# Mutating an antibody Fv against Giardia ubiquitin-fold modifier 1

The target is ubiquitin-fold modifier 1, a small ubiquitin-like protein, here from Giardia. The binding site spans several strands and their neighboring loops.

Target sequence: MISQTIPVSDELKEAYLAQKRMIQVKIYKGFDPFYTYHVFNIPEASSTEKVIRLAARAFEIPQLEAVLINSTGDAIVPCQTILDTCRRFGTTLTVAHLKPIIPVVENYEVQAA

Starting Fv: VH: QVQLQESGPGLVKPSETLSLTCTVSGFSGTNSGIHWVRQAPGKGLEWLGVIYYNANAYYNTPFTSRLTISVDTSKNQFSLKLSSVTAADTAVYYCARQLPAGIDHWGQGTLVTVSS VL: EIVLTQSPDFQSVTPKEKVTITCRASQSVSDYLHWYQQKPDQSPKLLIKHVSELASGIPSRFSGSGSGTDFTLTINSLEAEDAATYYCQQSSSRPLTFGQGTKLEIK

Predicted starting complex, target first:
């Protein structure tokens, strides 16, 4: 009995890999005296909101209060995909926490304990 | 062009309050921070603290009881007040701008002498 | 607080030679280690951020390396204008701290 393996064509391998295109995004933590950053290597079709939430988690920022900031410190409205956001604003971004206007320090200190 | 300029009295008497202003021009942005760093004559650099345009401030621990850093965003002015000064507080005081990636611009510095 | 100890404190160097300055942290700072140059009677100037990334406008003869607790600033082929005091700085934890400085003079 003869066993045969069927090779996958180079064209099929390339098509598969092209669907997996990745983009590298360097994201700084806003309002941070330590220059904290994280590098994300993610599918370029990922939603920008997902990327903001990933960065917020890494920086311990409340995810629903995290915003994207450009290189000069201005808040920006992200594009749907991270690829389009990076095309417009570059591959170095900043994610910051907008502070609530309500003073919650007293409750925060008690609840965190 | 980003410019930072420190200003204030060059001479302060012991036990009084040292008060400095940093006037910033050539940029705006909610993620910018202003650091205060001092350098005693012939010595190295000492970080005092940082404040951001949202008024969040972080202080070097030995100074928390004496040091106040504040911002007036309408004037792009940052202030430093150091109370109860002694001769050990004699130094050149710098303000320096931080972008998210680091401190990229420094003022020229101002010498403050604490003497009777 | 994290103490940064530089070596040497002072070095007199012949032009065109290679210079190395070390910075040792009392605990790991990961890659949150930066280098500044301060020429006589001038304010500090950012040279290198995050160990090895040259700041804008800094000549390629400057380079940085290291990780964790041990870091090196290298000047390949020293120029007369490089006579200055060099400081390492960490941003890994509060308070931000600087090394004591390394003064370079030209022979």
């Amino acid at each position: 009995m003869i066993s045969q393996t069927i090779p996958v064509s180079d064209e099929l391998k390339e098509a598969y890999l092209a669907q997996k295109r990745m983009i590298q995004v360097k994201i700084y933590k806003g309002f941070d005296p330590f220059y904290t950053y994280h590098v994300f290597n993610i599918p370029e079709a990922s939603s920008t909101e997902k990327v903001i939430r990933l960065a917020a988690r890494a920086f311990e920022i409340p995810q629903l209060e995290a915003v994207l900031i450009n290189s000069t410190g201005d808040a920006i409205v992200p594009c749907q995909t991270i690829l389009d956001t990076c095309r417009r604003f570059g591959t170095t971004l900043t994610v910051a926490h907008l502070k609530p206007i309500i003073p919650v320090v007293e409750n925060y200190e008690v609840q965190a304990a | 062009q980003v410019q930072l300029q420190e200003s204030g009295p060059g001479l302060v008497k012991p036990s009084e309050t040292l008060s400095l202003t940093c006037t910033v021009s050539g940029f705006s942005g909610t993620n910018s921070g202003i650091h205060w760093v001092r350098q005693a004559p012939g010595k190295g650099l000492e970080w005092l603290g940082v404040i951001y345009y949202n008024a969040n401030a972080y202080y070097n621990t030995p100074f928390t009881s004496r040091l106040t850093i504040s911002v007036d965003t309408s004037k792009n002015q940052f202030s430093l007040k150091l109370s109860s000064v002694t001769a050990a507080d004699t130094a050149v005081y710098y303000c320096a701008r931080q972008l998210p990636a680091g401190i990229d611009h420094w003022g020229q510095g101002t010498l403050v002498t604490v003497s009777s | 607080e994290i103490v940064l100890t530089q070596s040497p404190d002072f070095q007199s160097v012949t032009p065109k030679e290679k210079v190395t300055i070390t910075c040792r942290a009392s605990q790991s700072v990961s890659d949150y280690l930066h280098w500044y140059q301060q020429k006589p009677d001038q304010s500090p100037k950012l040279l290198i951020k995050h160990v090895s990334e040259l700041a804008s406008g800094i000549p390629s003869r400057f380079s940085g390396s290291g990780s964790g607790t041990d870091f090196t600033l290298t000047i390949n082929s020293l120029e007369a204008e490089d006579a200055a005091t060099y400081y390492c700085q960490q941003s890994s934890s509060r308070p931000l701290t600087f090394g004591q400085g390394t003064k370079l003079e030209i022979k």

HC and LC mark the antibody's heavy and light chains, and numbering runs sequentially along each chain rather than following an antibody scheme. All structures and binding effects here are computed, not measured.

The site centers on an aromatic-rich stretch of the target, F31 to Y37. At the start, CDR-H2 covers target F31, D32 and P33, the LC covers F34 to Y37, and CDR-H3 reaches D32, Y35 and T94. CDR-H1 meets a second target loop at G73. Each design is compared with the parent, meaning the best design so far.

## Design 1: HC G29N and LC D31Y

HC G29 grazes target T72 and D74, while LC D31 in CDR-L1 hydrogen-bonds to target Y37. The double mutant is a poorer predicted binder and is dropped. It cannot be placed reliably on the target, so its contacts are unknown. Losing the aspartate's hydrogen bond or the glycine's flexibility could be responsible.

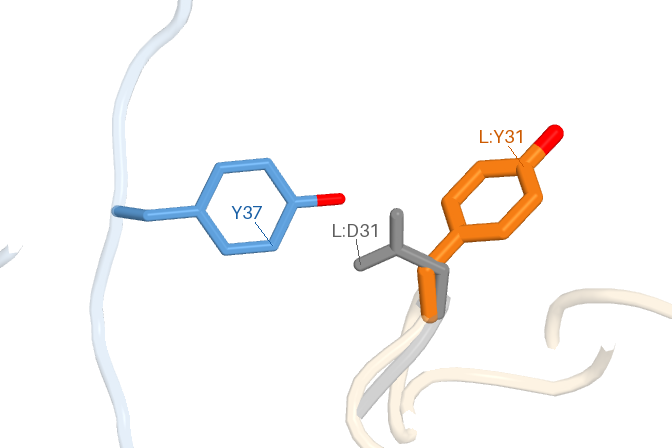
LC D31Y overlaid on the parent's pose, with the old side chain gray, the new one orange and target Y37 blue. The close-ups each come from a single predicted structure, whose polar contacts are dashed; the description keeps to bonds found in a majority of the models.

## Design 2: HC Y52F and LC R94L

HC Y52 in CDR-H2 lies against target F31, D32 and P33 and hydrogen-bonds to the D32 backbone. LC R94 in CDR-L3 rests on target F34. Predicted affinity increases sharply, and this becomes the parent.

HC F52 keeps the same neighbors without the hydrogen bond, and LC L94 still meets target F34. Elsewhere, LC Q89 gains a hydrogen bond to target Y35, HC N54 reaches target P100, and LC L96 leaves target F34. Less polar side chains probably suit this hydrophobic loop, though neither mutation can be credited separately.

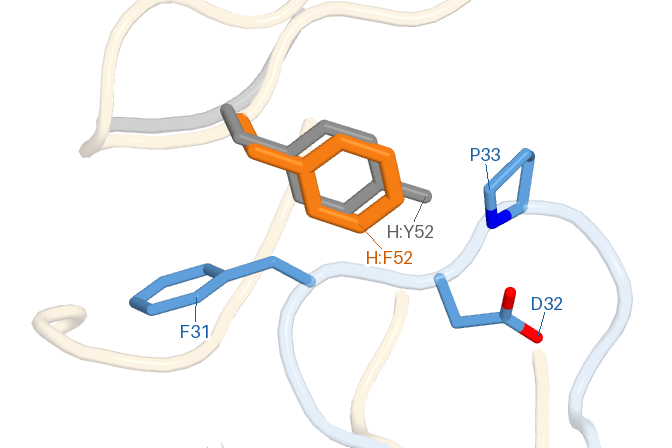
HC Y52F beside target F31, D32 and P33, with the old binder overlaid on the new pose.

## Design 3: HC F52P and HC Y58A

HC F52 covers target F31 to P33, and HC Y58 also contacts P33. This pair is predicted to impair binding severely, so the parent stays. No dependable pose emerges. Aromatic rings stack well against proline, and removing both likely strips the cover from target P33; the new proline may also distort CDR-H2.

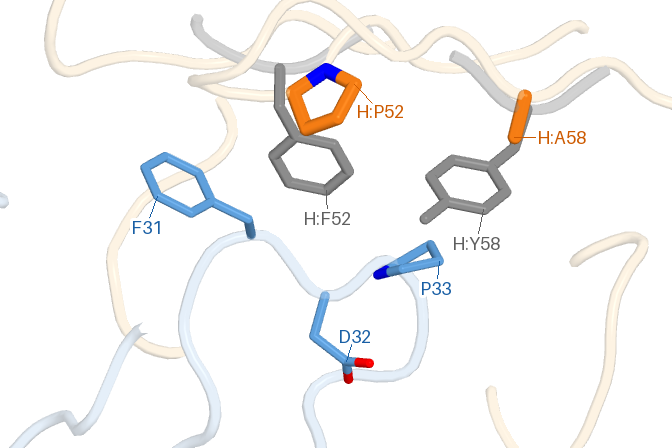
HC F52P and Y58A overlaid on the parent's pose, near target F31, D32 and P33.

## Design 4: HC N31R and LC D31E

HC N31 in CDR-H1 hydrogen-bonds to the backbone of target F31 and touches F31, I69 and G73. LC D31 hydrogen-bonds to target Y37. The variant is expected to be a weaker binder and is set aside.

In a shifted pose, HC R31 touches target F31, G73 and L98, and LC E31 still touches Y37, but neither retains its hydrogen bond. The longer side chains may overshoot partners that the short ones reach neatly.

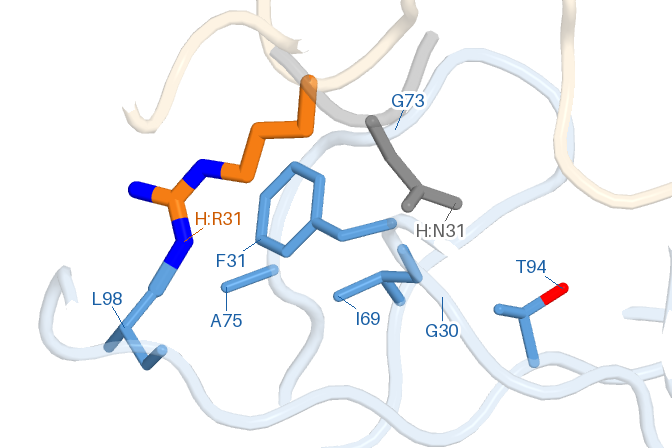
HC N31R among target residues including F31, I69, G73 and L98.

## Design 5: HC Y58L and HC I103W

HC Y58 sits against target P33, while HC I103 in CDR-H3 only brushes target Y35. Predicted affinity decreases steeply, and neither mutation is kept. The binding geometry is uncertain, but leucine may be a poor substitute for a flat ring, and tryptophan may crowd the base of CDR-H3.

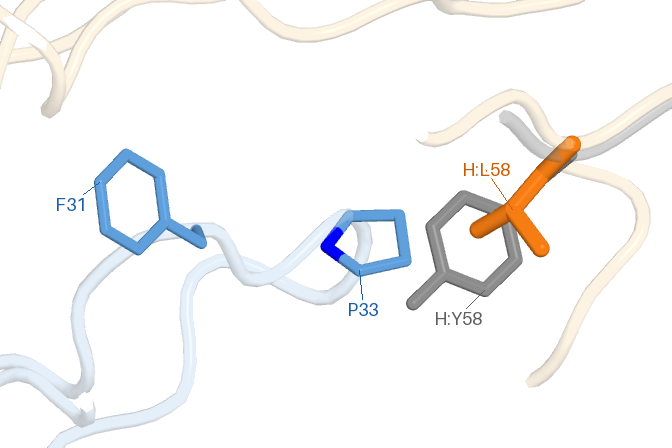
HC Y58L overlaid on the parent's pose, with target F31 and P33.

## Design 6: HC N54S and HC Y58Q

In CDR-H2, HC N54 contacts target F31 and P100, and HC Y58 contacts target P33. The result is a much poorer predicted binder with no trustworthy pose, and it is discarded. Alanine, leucine and glutamine at HC 58 all accompany large losses. That suggests the ring matters, although each comes with a second mutation.

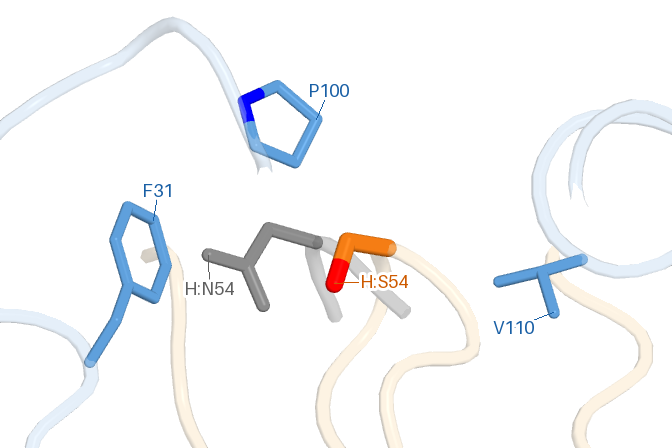
HC N54S overlaid on the parent's pose, with target F31, P100 and V110.

## Design 7: HC F52M and HC Q98F

HC F52 lies along target F31 to P33. HC Q98 in CDR-H3 hydrogen-bonds to the target D32 backbone and touches Y35. Together the mutations are expected to hurt badly, and the parent stands.

The complex cannot be modelled with confidence. Phenylalanine cannot reproduce a glutamine's side-chain hydrogen bond, and methionine lacks an aromatic face, so either could contribute.

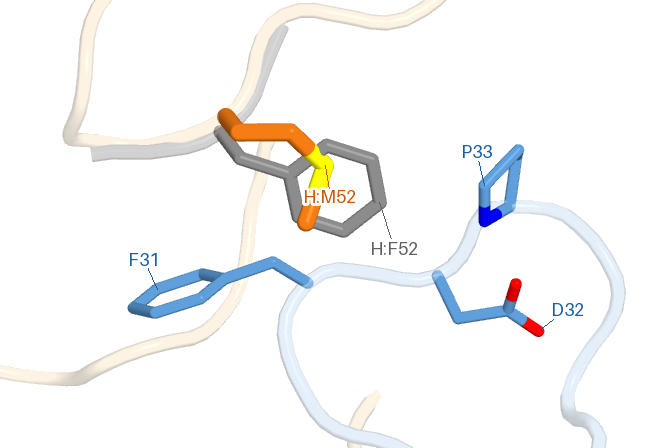
HC F52M overlaid on the parent's pose, beside target F31, D32 and P33.

## Design 8: LC Y32L and LC Q89M

LC Y32 in CDR-L1 rests against target T36 and Y37 and hydrogen-bonds to the Y37 backbone. LC Q89 in CDR-L3 hydrogen-bonds to target Y35. This design is expected to be a far weaker binder and is not carried forward.

LC L32 only skims target F34 and Y35, and LC M89 makes marginal contact with Y35. The hydrophobic replacements seem to give up hydrogen bonds without gaining useful packing.

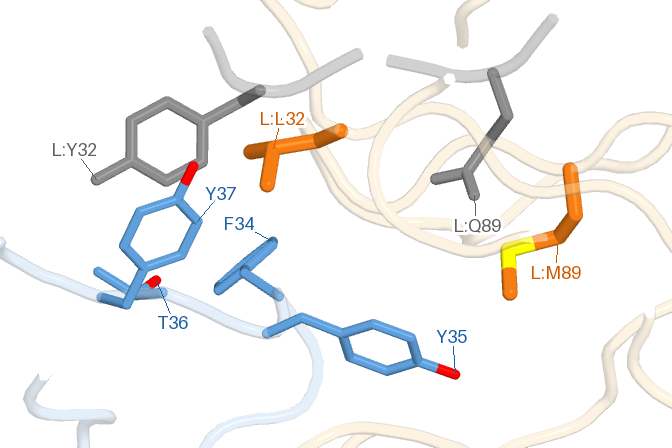
LC Y32L and Q89M with target F34, Y35, T36 and Y37.

## Design 9: HC G33A and LC Y32N

HC G33 in CDR-H1 has no consistent target contact, whereas LC Y32 engages target T36 and Y37. Predicted affinity is essentially unchanged, and the parent is retained.

LC N32 just grazes target F34. Other losses include the hydrogen bond from LC H50 to the target Y35 backbone, but HC L99 gains target T72 and G73, and HC N31 gains target G30. Those gains may compensate. Since the LC tyrosine is replaceable here, LC Q89M becomes more suspect in design 8.

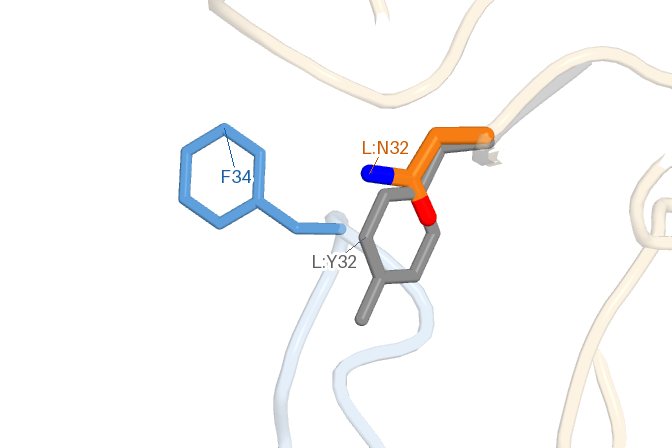
LC Y32N near target F34, with the old binder overlaid on the new pose.

## Design 10: HC L99N and HC A101P

In CDR-H3, HC L99 lightly touches target S71, and HC A101 sits against target Y28. The pair is predicted to impair binding and is dropped.

Both new residues keep those contacts, but the pose moves. HC T30 gains hydrogen bonding to target T72, while LC Q89 loses its bond to target Y35 and HC N54 leaves target P100. A reshaped CDR-H3 may be displacing the rest of the interface.

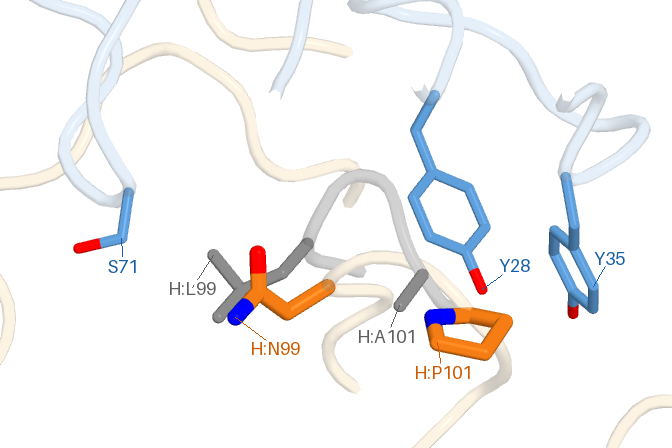
HC L99N and A101P with target Y28, Y35 and S71.

## Design 11: HC A55G and HC P100L

HC A55 in CDR-H2 makes no lasting target contact, and HC P100 in CDR-H3 touches target Y28 and T94. This is a better predicted binder and becomes the parent.

HC L100 contacts target Y28, HC A101 picks up target Y35, and HC N54 loses target P100. HC G55 still has no regular partner. Replacing proline may let CDR-H3 settle against the target's tyrosines, though an indirect effect of the glycine is also possible.

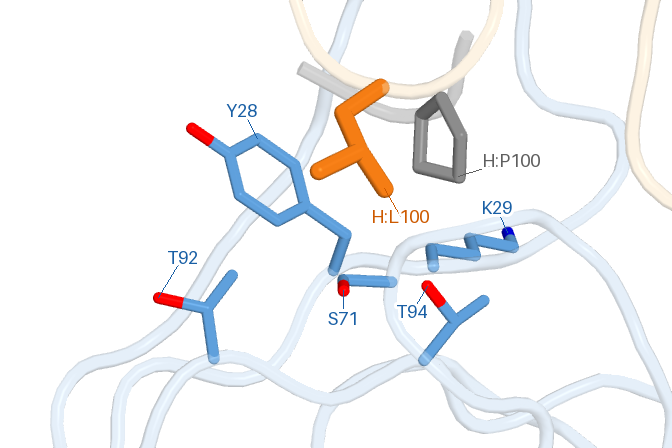
HC P100L among target residues including Y28, S71 and T94.

## Design 12: HC G102D

HC G102 in CDR-H3 makes only glancing contact with target Y35. This single mutation is expected to hurt greatly and is rejected.

The aspartate finds no stable partner, and the pose shifts. HC L100 moves from target Y28 to S71 and T94, LC Y32 loses its packing against target Y37, and LC Q89 loses its bond to target Y35. A new hydrogen bond from HC N31 to the target G73 backbone apparently cannot compensate. There is probably little room for a side chain here.

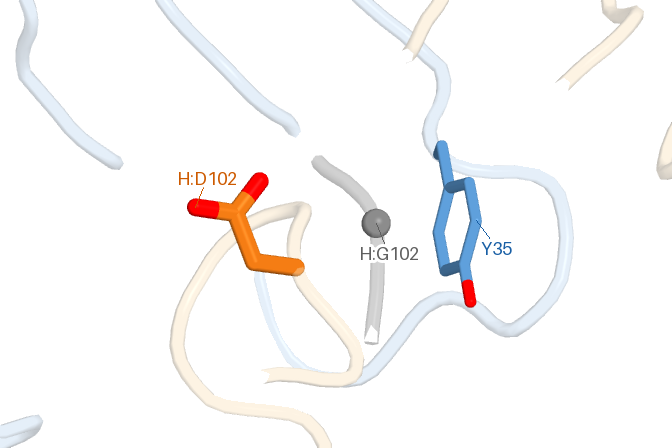
HC G102D next to target Y35.

## Design 13: HC G102L and LC Y32W

HC G102 borders target Y35, and LC Y32 contacts target F34, T36 and Y37 in this parent. Predicted affinity decreases markedly, so the parent remains. There is no reliable pose to inspect. Crowding at HC 102 would fit design 12, but the larger LC ring could also contribute.

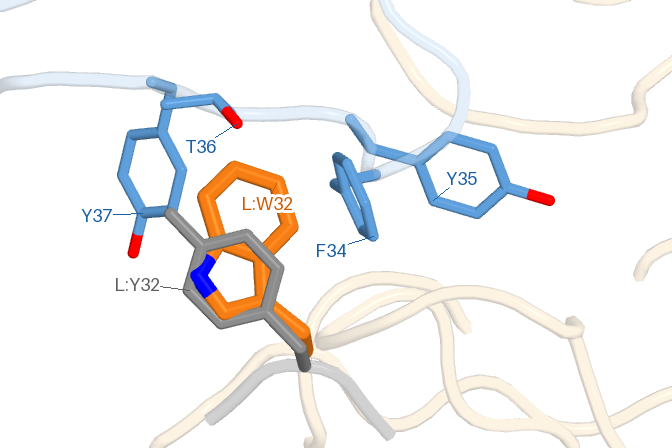
LC Y32W overlaid on the parent's pose, with target F34 to Y37.

## Design 14: HC G102Q

HC G102, at the edge of target Y35, now takes a neutral polar side chain. The variant is expected to be a weaker binder and is not kept.

Glutamine only brushes target Y35, and the pose shifts with the same gains and losses elsewhere as for aspartate. That points to added bulk or lost glycine flexibility as the shared problem, with charge perhaps explaining aspartate's larger penalty.

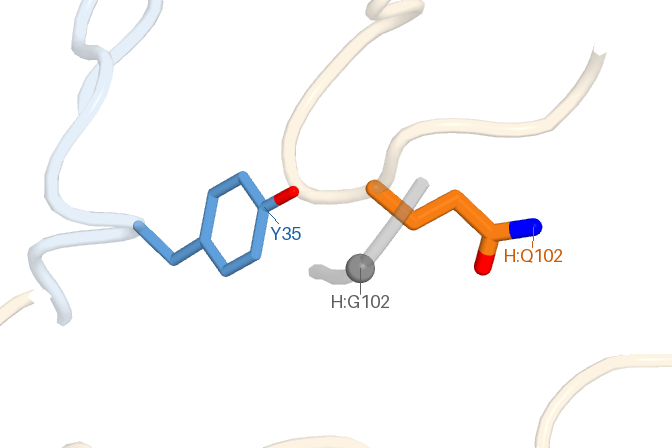
HC G102Q next to target Y35.

## Design 15: HC T30I

HC T30 in CDR-H1 forms a backbone-to-backbone hydrogen bond with target G73. The mutation is predicted to improve binding, giving a new parent.

Isoleucine keeps that bond and adds contacts with target I69 and A75. HC F27 also gains target G73 and D74, and HC L100 gains target S71. Isoleucine is beta-branched like threonine, so it likely preserves the backbone shape while offering more nonpolar surface to this hydrophobic patch.

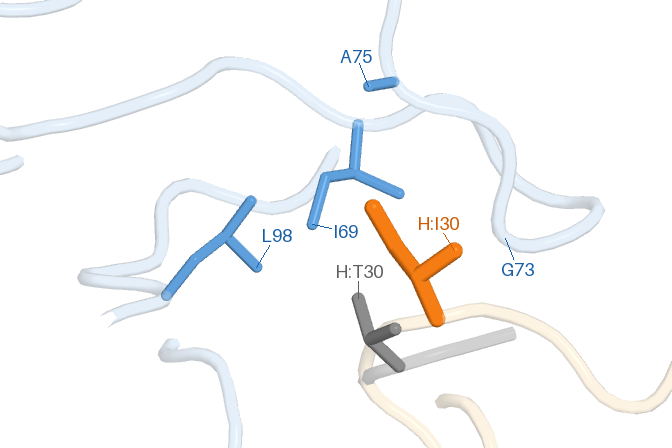
HC T30I with target I69, G73, A75 and L98.

## Design 16: HC I30V and LC Y32V

HC I30 contacts target I69 and A75, and LC Y32 lies against target F34, T36 and Y37. The combination is a poorer predicted binder, and the parent stays.

HC V30 keeps target I69 and the G73 bond but no longer reaches A75, while LC V32 meets target Y35 instead. LC H50 trades its hydrogen bond to target Y35 for one to Y28, and LC Q89 and LC S91 lose theirs to target Y35 and F34. Either smaller side chain could account for the decline.

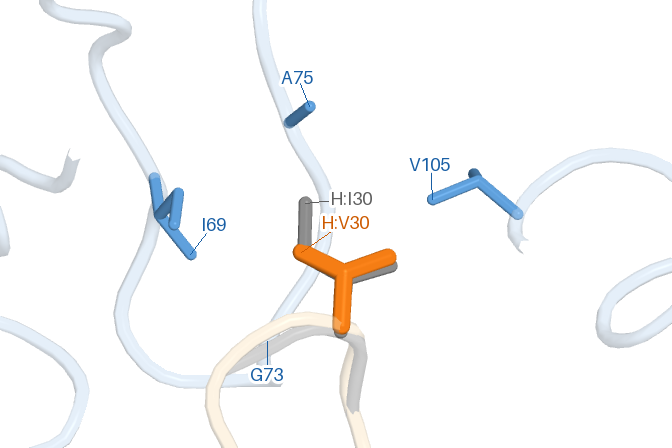
HC I30V with target I69, G73, A75 and V105, the old binder overlaid on the new pose.

## The final design

Design 15 is the best overall and is expected to be a much stronger binder than the start. It carries HC T30I, Y52F, A55G and P100L, plus LC R94L.

Final Fv: VH: QVQLQESGPGLVKPSETLSLTCTVSGFSGINSGIHWVRQAPGKGLEWLGVIFYNGNAYYNTPFTSRLTISVDTSKNQFSLKLSSVTAADTAVYYCARQLLAGIDHWGQGTLVTVSS VL: EIVLTQSPDFQSVTPKEKVTITCRASQSVSDYLHWYQQKPDQSPKLLIKHVSELASGIPSRFSGSGSGTDFTLTINSLEAEDAATYYCQQSSSLPLTFGQGTKLEIK

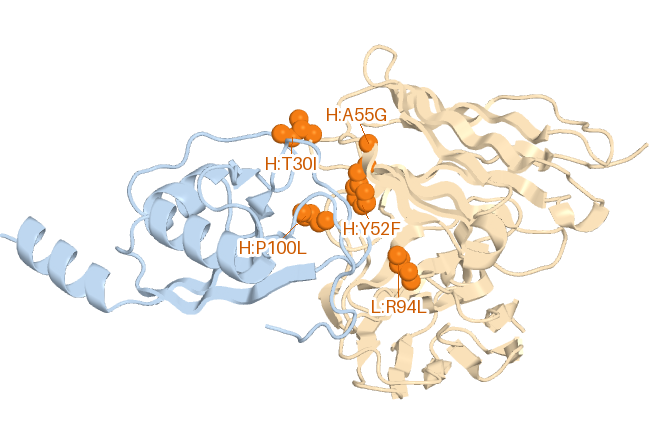
The final complex, with the target pale blue, the binder pale orange and side chains that differ from the start as orange spheres.

## What this target wants

The predictions favor aromatic and hydrophobic cover over target F31 to F34, supplied by rings at HC 52 and HC 58 and leucine at LC 94. They also favor isoleucine at HC 30 against target I69 and A75, the only gain traced to a single mutation. Nonpolar HC L100 and HC A101 cover target Y28.

Polar side chains complete the modelled interface. HC Q98, LC S91 and LC H50 hydrogen-bond to the target backbone at D32, F34 and Y35, respectively. LC D31 bonds to target Y37, and LC E53 forms a salt bridge with target K26. The bond from LC Q89 to target Y35 looks worth preserving, since its loss repeatedly accompanies lower predicted affinity.

The predictions disfavor replacing glycine at HC 102, even though it hardly contacts the target. On the less direct evidence of paired mutations, they also disfavor removing the CDR-H2 rings, lengthening HC N31 and LC D31, and swapping the hydrogen-bonding glutamines for hydrophobic residues.